# Fitting a nanobody to a bacterial HEPN domain

The surface in question is a mostly helical patch on a bacterial HEPN domain-containing protein. Leucine, phenylalanine and valine give it a greasy character, with serines and charged side chains close by. The binder covering it is a 113-residue nanobody.

Target sequence: MNLLTLEWVEKAEGDLVTARREYHARKSPNYDAVCFHTQQAAEKYLKAFLQERGNPIPRVHSLIELLAIISNHDASFMLIQADLNLMEGYGVQFRYPGFSADKAEAKAALLAAERVCSFVRVKLNL

Starting nanobody: DVQLQASGGGSVQAGGSLRLSCVASQNIVRKGIMGWYRQVPGSQRERVALIHEDRTSYAGSVEGRFTISRDNAKNSIYLQMNNLKPEDSAVYYCRAENSYVYWGQGTQVTVSS

A model of the two together, with the target as the first chain:
Amino acid sequence: MNLLTLEWVEKAEGDLVTARREYHARKSPNYDAVCFHTQQAAEKYLKAFLQERGNPIPRVHSLIELLAIISNHDASFMLIQADLNLMEGYGVQFRYPGFSADKAEAKAALLAAERVCSFVRVKLNL
Amino acid sequence: DVQLQASGGGSVQAGGSLRLSCVASQNIVRKGIMGWYRQVPGSQRERVALIHEDRTSYAGSVEGRFTISRDNAKNSIYLQMNNLKPEDSAVYYCRAENSYVYWGQGTQVTVSS
């Protein structure tokens, strides 16, 4: 596996660990942070896949744009489309004043990230 | 090495149903990316349905008519094909992916008008 690919994976796993810890925080959990870190984990795993394929790493943060690029090479990534859509929507929505994630939305984001990361780990032989 | 054995093909009239089965020789169905592909002579093999854990994906031409499922205890996947059309006629292949990609030998489906 490419060393740069491993760096992307390590950063993604760090985001996933942070999201899990924040979701399970006993006092004053920040559910917006859960949604943010789940989106970051998914983005980095998708970029890890592009890195391992030798594709240029696009300077985009949209999960949907990354999915479109990757699906041209491997249509099986459509299996995670719904998960990526969910995390992308929350990542945009909860950045603005007046919008905050609740526990159920944070849980949905965390489960979606777990499925995305599990899928990409298969693709990366992890 | 994973061996995939597909079965359940046959001939059926348009509007009919068939159920394909694929049994894996090793534990791959629970964590692997599993699916069905089909091929008509002279064409490329095309994706029909995929399953990974609790997520599924279908080709547009079969959505609503075909259902992929799995049985982890039997290390098997299935394709329920309803309302079959002549254009569904093909050799159907089981595919499994973990660290490697594995293909079954295929099973013929023939749908007559």
């Amino acid at each position: 596996m490419n060393l740069l690919t491993l760096e992307w994976v390590e950063k993604a796993e760090g985001d996933l660990v942070t999201a899990r810890r924040e979701y399970h925080a006993r006092k004053s959990p920040n559910y917006d942070a859960v949604c943010f870190h789940t989106q970051q984990a998914a983005e980095k795993y998708l970029k890890a896949f592009l890195q391992e394929r030798g594709n240029p790493i696009p300077r985009v943060h949209s999960l949907i744009e990354l999915l479109a690029i990757i699906s041209n090479h491997d249509a099986s990534f459509m299996l995670i489309q719904a998960d990526l859509n969910l995390m992308e929507g929350y990542g945009v929505q909860f950045r603005y004043p007046g919008f905050s994630a609740d526990k159920a939305e944070a849980k949905a984001a965390l489960l979606a990230a777990e499925r995305v990361c599990s899928f990409v780990r298969v693709k990366l032989n992890l | 090495d994973v061996q995939l054995q597909a079965s359940g093909g046959g001939s059926v009239q348009a509007g009919g149903s068939l159920r394909l089965s694929c049994v894996a020789s090793q534990n791959i169905v629970r964590k692997g990316i599993m699916g069905w592909y089909r091929q008509v002579p002279g064409s490329q093999r095309e994706r029909v349905a995929l399953i990974h854990e609790d997520r599924t994906s279908y080709a547009g031409s079969v959505e609503g008519r075909f259902t992929i499922s799995r049985d982890n205890a039997k290390n098997s996947i299935y394709l329920q094909m309803n309302n079959l059309k002549p254009e569904d006629s093909a050799v159907y292949y089981c595919r499994a992916e973990n660290s490697y990609v594995y293909w079954g030998q295929g099973t013929q489906v023939t749908v007559s008008s």

Residues are numbered sequentially along each chain, without any antibody numbering scheme. Each round makes one change to the incumbent, the best design so far. All structures and outcomes are computed rather than measured, so they may be mistaken.

## Round 1: E53D

Consider E53D in CDR2, which is predicted to worsen binding. The binder's Glu53 hydrogen-bonds to target Ser118. Aspartate keeps the charge but rests against target Arg115 instead, probably too short to make the same bond. The starting design remains the incumbent.

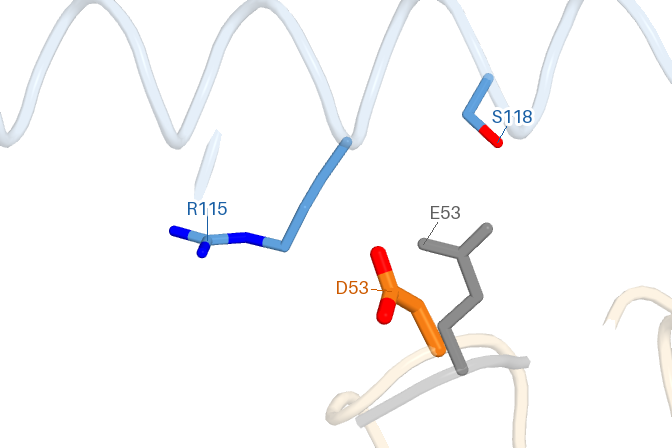
E53D with target Arg115 and Ser118, showing the old side chain in gray, the new one in orange and target residues in blue. In every panel, a dashed line is a polar contact in that particular model; the text counts only contacts that most of the models share.

## Round 2: H52F

Compared with the incumbent, the binder carrying H52F in CDR2 shows a gain in predicted affinity. His52 lies against target Ser118 and Phe119. Phenylalanine keeps those contacts and also reaches target Leu79. A nonpolar ring seems to suit these greasy neighbors, even though the binder's Glu53 loses its hydrogen bond. H52F is carried forward.

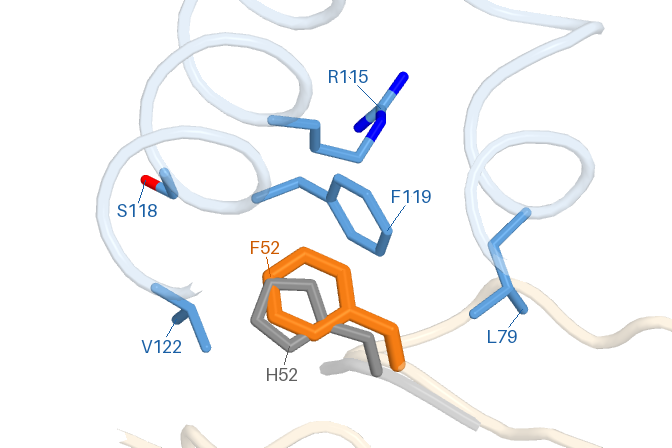
H52F among target Leu79, Ser118 and Phe119.

## Round 3: I33V

A CDR1 change, I33V, weakens modelled binding. The binder's Ile33 spans target Phe119, Val122 and Lys123, while valine, one carbon smaller, holds only Phe119. Binder Ser99 settles against target Asn125, but that apparently cannot repay the lost nonpolar contact. Isoleucine stays.

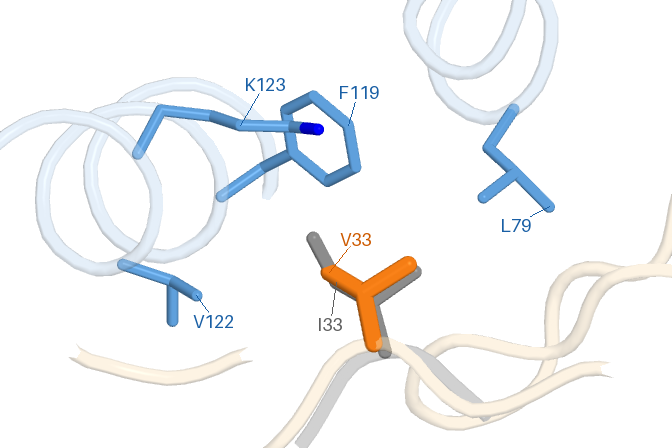
I33V beside target Phe119, Val122 and Lys123.

## Round 4: N98T

Binding-wise, the N98T variant is predicted to be improved. In this CDR3 position, asparagine and threonine both just graze target Val122, so the contacts do not explain the gain. N98T joins H52F in the incumbent.

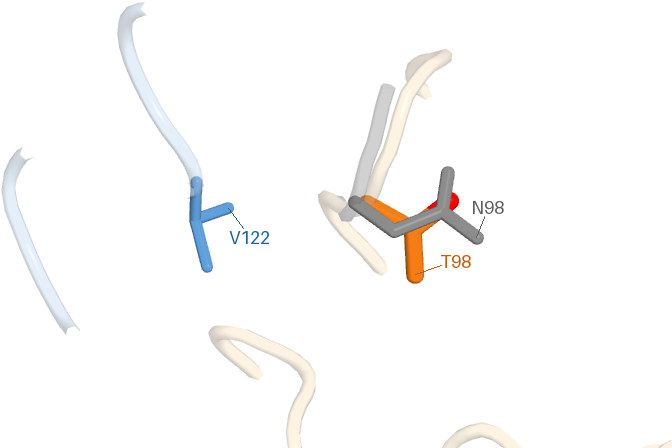
N98T near target Val122.

## Round 5: I33F

Next is I33F, whose computed binding is far weaker than the incumbent's. Phenylalanine meets target Phe119, Val122 and Lys123 just as isoleucine does, but the nanobody shifts. Binder Phe52 leaves target Ser118, binder Glu97 no longer lies against target Lys123, and binder Ser99 loses its hydrogen bond to target Asn125. The ring is probably too bulky, and Ile33 is kept.

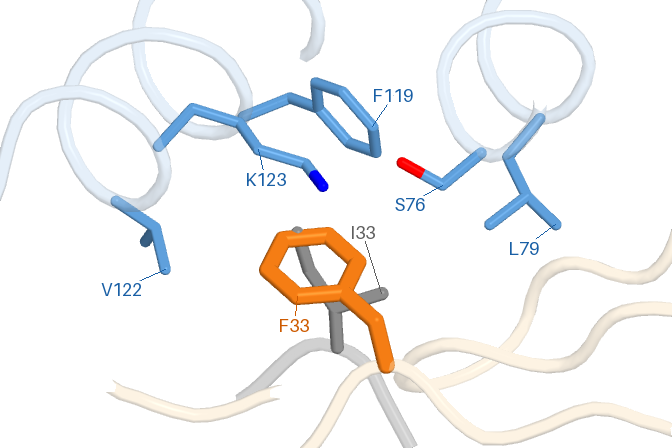
I33F with target Phe119, Val122 and Lys123.

## Round 6: R55K

Consider R55K in CDR2, which is expected to worsen binding greatly. The binder's Arg55 lies along target Leu79 and Arg115 and forms a salt bridge with target Asp83. Lysine keeps the packing and the like charge near Arg115, but loses the bridge. Arginine's longer reach and broad tip appear to matter, so Arg55 stays.

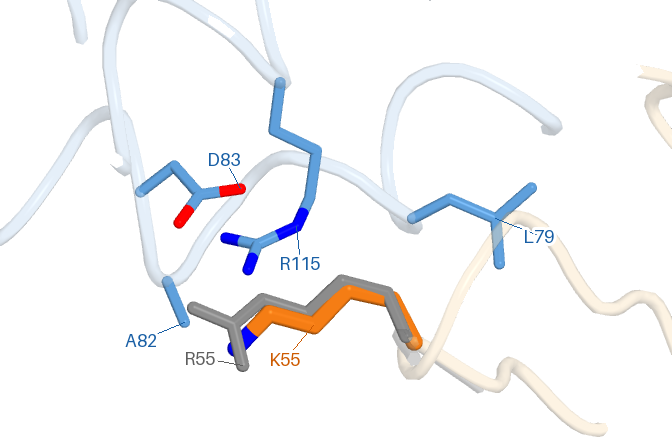
R55K with target Leu79, Asp83 and Arg115.

## Round 7: R55G

Against the incumbent, the binder carrying R55G shows a large loss of predicted affinity. No reliable bound arrangement emerges, so there are no new contacts to read. Glycine has no side chain to pair with target Asp83 or cover target Leu79, which plausibly outweighs any relief from repulsion by target Arg115. The change is dropped.

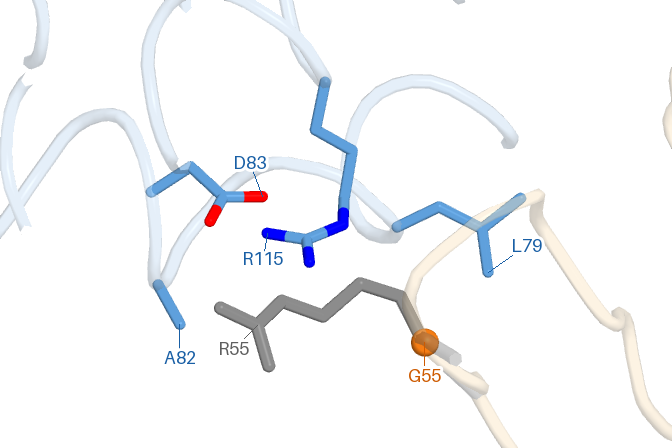
R55G laid onto the earlier design's pose, with target Leu79, Asp83 and Arg115.

## Round 8: I33L

The isomer swap I33L sharply weakens modelled binding. Leucine retains target Phe119 but loses Val122 and Lys123, and binder Ser99 gives up its hydrogen bond to target Asn125. Leucine matches isoleucine in size but branches one carbon farther out, which suggests that shape matters here. Ile33 remains.

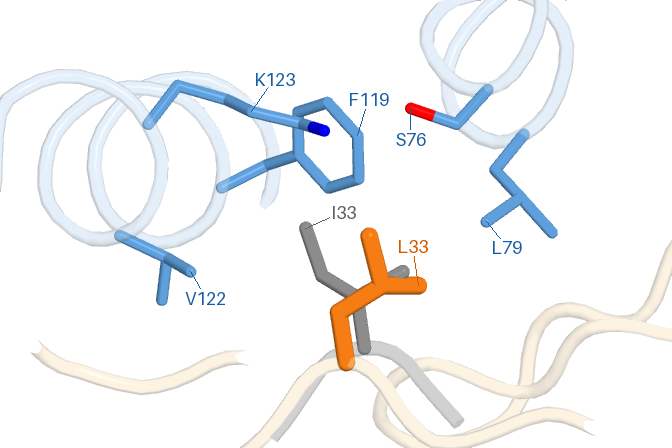
I33L beside target Phe119, Val122 and Lys123.

## Round 9: I33Q

In predicted binding, the I33Q variant is severely impaired. Its placement on the target is too uncertain to interpret. A polar amide is presumably a poor substitute for the hydrocarbon that covers target Phe119 and Val122. The incumbent stands.

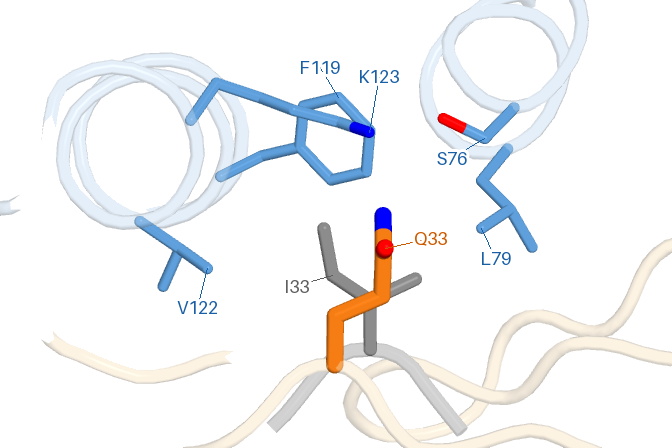
I33Q with target Phe119, Val122 and Lys123.

## Round 10: I33T

With I33T, computed binding is much weaker than the incumbent's, and again no dependable pose is found. Threonine resembles valine, with a hydroxyl in place of a methyl. Being both short and polar likely makes it a bad partner for target Phe119 and Val122. It is discarded.

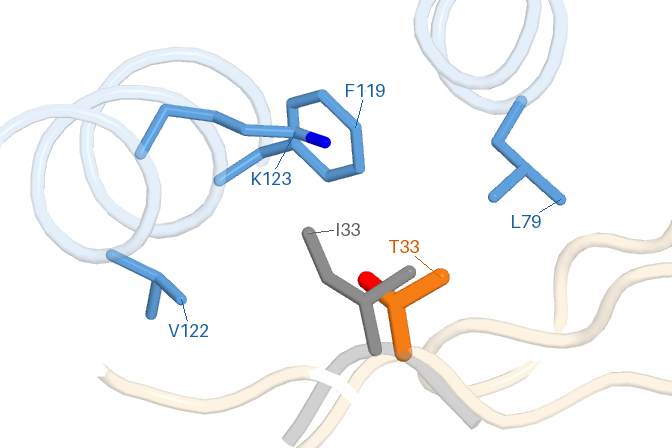
I33T with target Phe119, Val122 and Lys123.

## Round 11: Y100R

Consider Y100R in CDR3, which is predicted to improve binding. Neither tyrosine nor arginine makes lasting contact with the target, and binder Ser99 even loses its hydrogen bond to target Asn125. The contacts leave this gain unexplained. Y100R enters the incumbent alongside H52F and N98T.

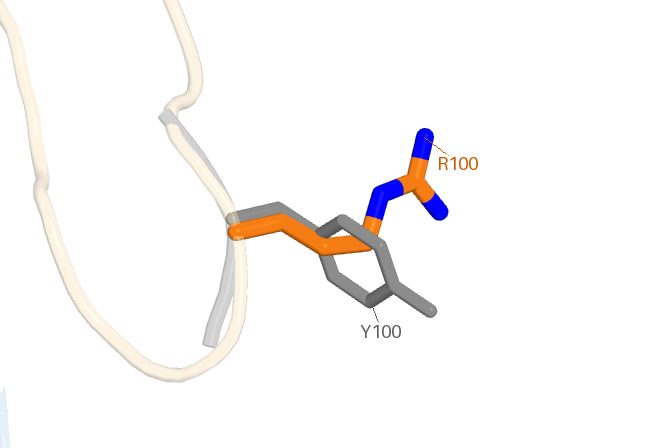
Y100R, with no target residue close enough to be drawn.

## Round 12: I33M

Relative to the incumbent, the binder carrying I33M shows a steep drop in expected affinity. Methionine keeps target Phe119 but trades Val122 and Lys123 for Ser76 and Leu79. The flexible chain finds other neighbors, yet these seem no replacement for isoleucine's fit. Ile33 is retained.

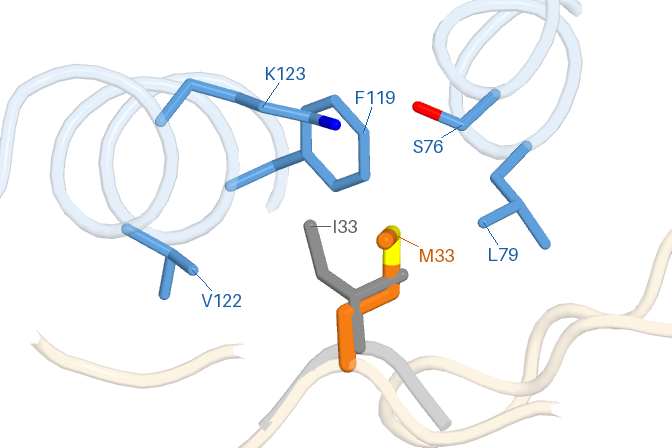
I33M among target Ser76, Leu79, Phe119, Val122 and Lys123.

## Round 13: E53Y

In CDR2, E53Y weakens predicted binding. By now the binder's Glu53 only brushes target Arg115 and Ser118, and tyrosine brushes Arg115 alone. Such faint contacts explain little. Losing a negative charge near Arg115 may contribute, although the aspartate result shows that charge is not the whole story. Glu53 stays.

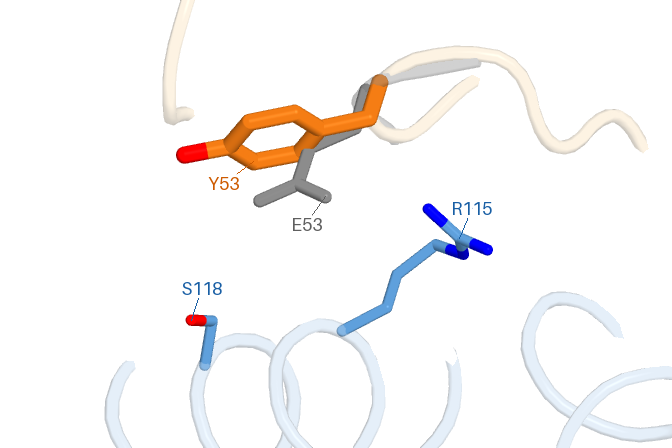
E53Y near target Arg115 and Ser118.

## Round 14: F52E

As for binding, the F52E variant is predicted to be badly impaired. In this incumbent, Phe52 sits against target Arg115, Ser118 and Phe119. Glutamate merely skims target Leu79 and Phe119, and the nanobody moves.

Binder Ile33 exchanges target Val122 and Lys123 for Ser76, binder Arg55 parts from target Arg115, and binder Ser57 meets target Met78. Binder Glu97 ends up near the like-charged target Asp74. Replacing the ring with a charge appears to unseat the interface, so Phe52 is kept.

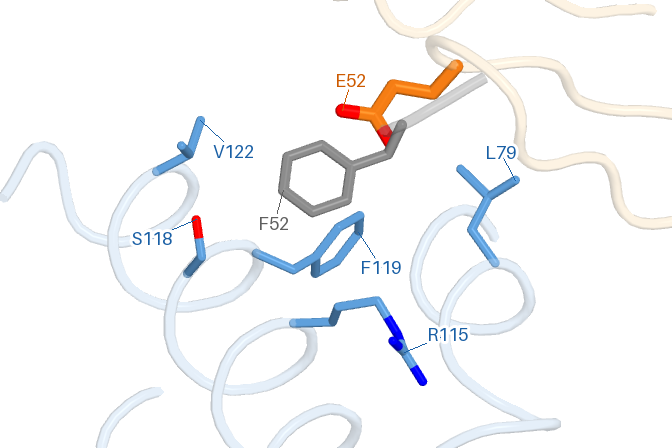
F52E with target Leu79, Arg115, Ser118 and Phe119.

## Round 15: S99R

For S99R in CDR3, modelled binding is about on par with the incumbent's. Serine now makes only glancing contact with target Asn125, while arginine lies against it. Closer contact with this polar loop residue seems to add little. The incumbent keeps Ser99.

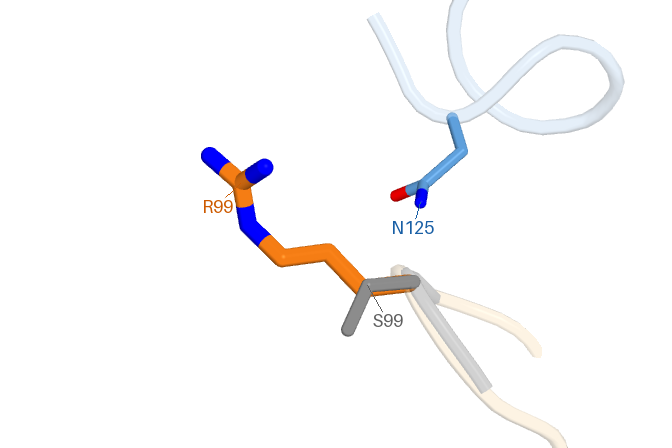
S99R beside target Asn125.

## Round 16: L50S

Consider L50S in CDR2, which is expected to worsen binding. The binder's Leu50 covers target Ser76 and Leu79, and serine touches only Leu79. Binder Phe52 gains contact with target Leu79, and binder Ser57 with target Met78, but these apparently do not make up for the missing nonpolar bulk. Leu50 stays.

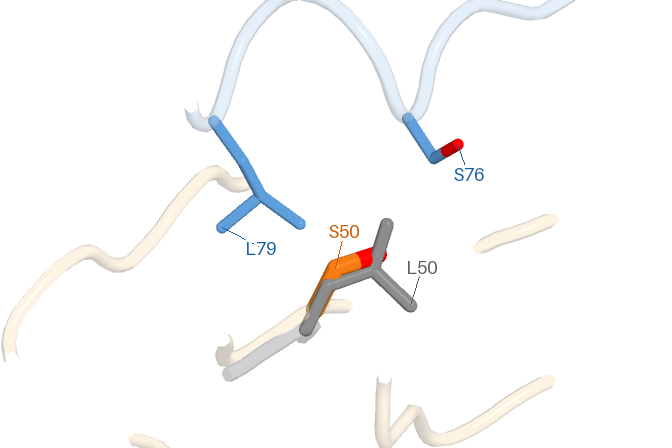
L50S with target Ser76 and Leu79.

## Round 17: F52H

Compared with the incumbent, the binder carrying the reversion F52H shows a loss of predicted affinity. Histidine keeps target Ser118 and Phe119 but lets go of Arg115. Binder Glu53 recovers its hydrogen bond to target Ser118, while binder Arg55 leaves target Leu79 and binder Glu97 approaches the like-charged target Asp74. As in round 2, the nonpolar ring seems worth more than that hydrogen bond, and Phe52 remains.

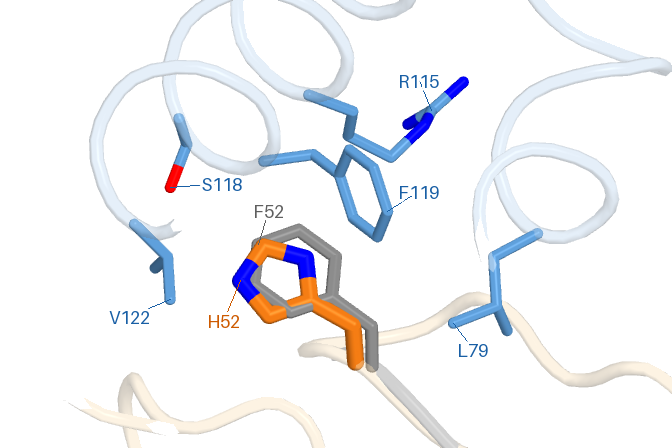
F52H with target Arg115, Ser118 and Phe119.

## The resulting design

The best design overall carries H52F, N98T and Y100R. Its predicted binding is far better than that of the starting nanobody, and its interface is modelled with confidence.

Final nanobody: DVQLQASGGGSVQAGGSLRLSCVASQNIVRKGIMGWYRQVPGSQRERVALIFEDRTSYAGSVEGRFTISRDNAKNSIYLQMNNLKPEDSAVYYCRAETSRVYWGQGTQVTVSS

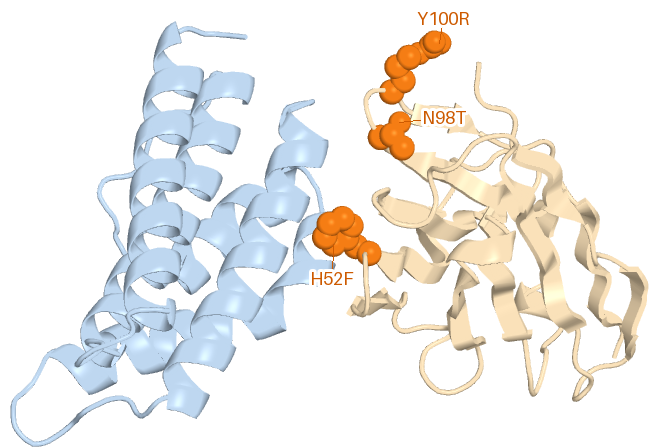
The whole final complex, with the target in pale blue, the binder in pale orange and side chains that differ from the start as orange spheres.

## What this target wants

The predictions favor a closely fitted nonpolar center. Binder position 33 wants isoleucine across target Phe119, Val122 and Lys123, as the smaller, bulkier, differently shaped and polar alternatives tried all fare worse. Position 52 prefers phenylalanine against target Arg115, Ser118 and Phe119. Position 50 prefers leucine to serine over target Ser76 and Leu79.

Around that center, they favor arginine at binder position 55, bridging to target Asp83, and glutamate at 53. The final model also has salt bridges from binder Asp54 to target Arg115 and from binder Glu97 to target Lys123, with binder Ser57 against target Leu79, though no round changes those positions. In CDR3, Thr98 and Arg100 are favored for reasons the contacts do not reveal, and position 99 accepts serine or arginine.

The predictions argue against polar or charged side chains in the greasy center, and against giving up nonpolar fit to save a peripheral hydrogen bond. They also warn against assuming that similar residues are interchangeable: leucine for Ile33 and lysine for Arg55 both carry a large predicted cost.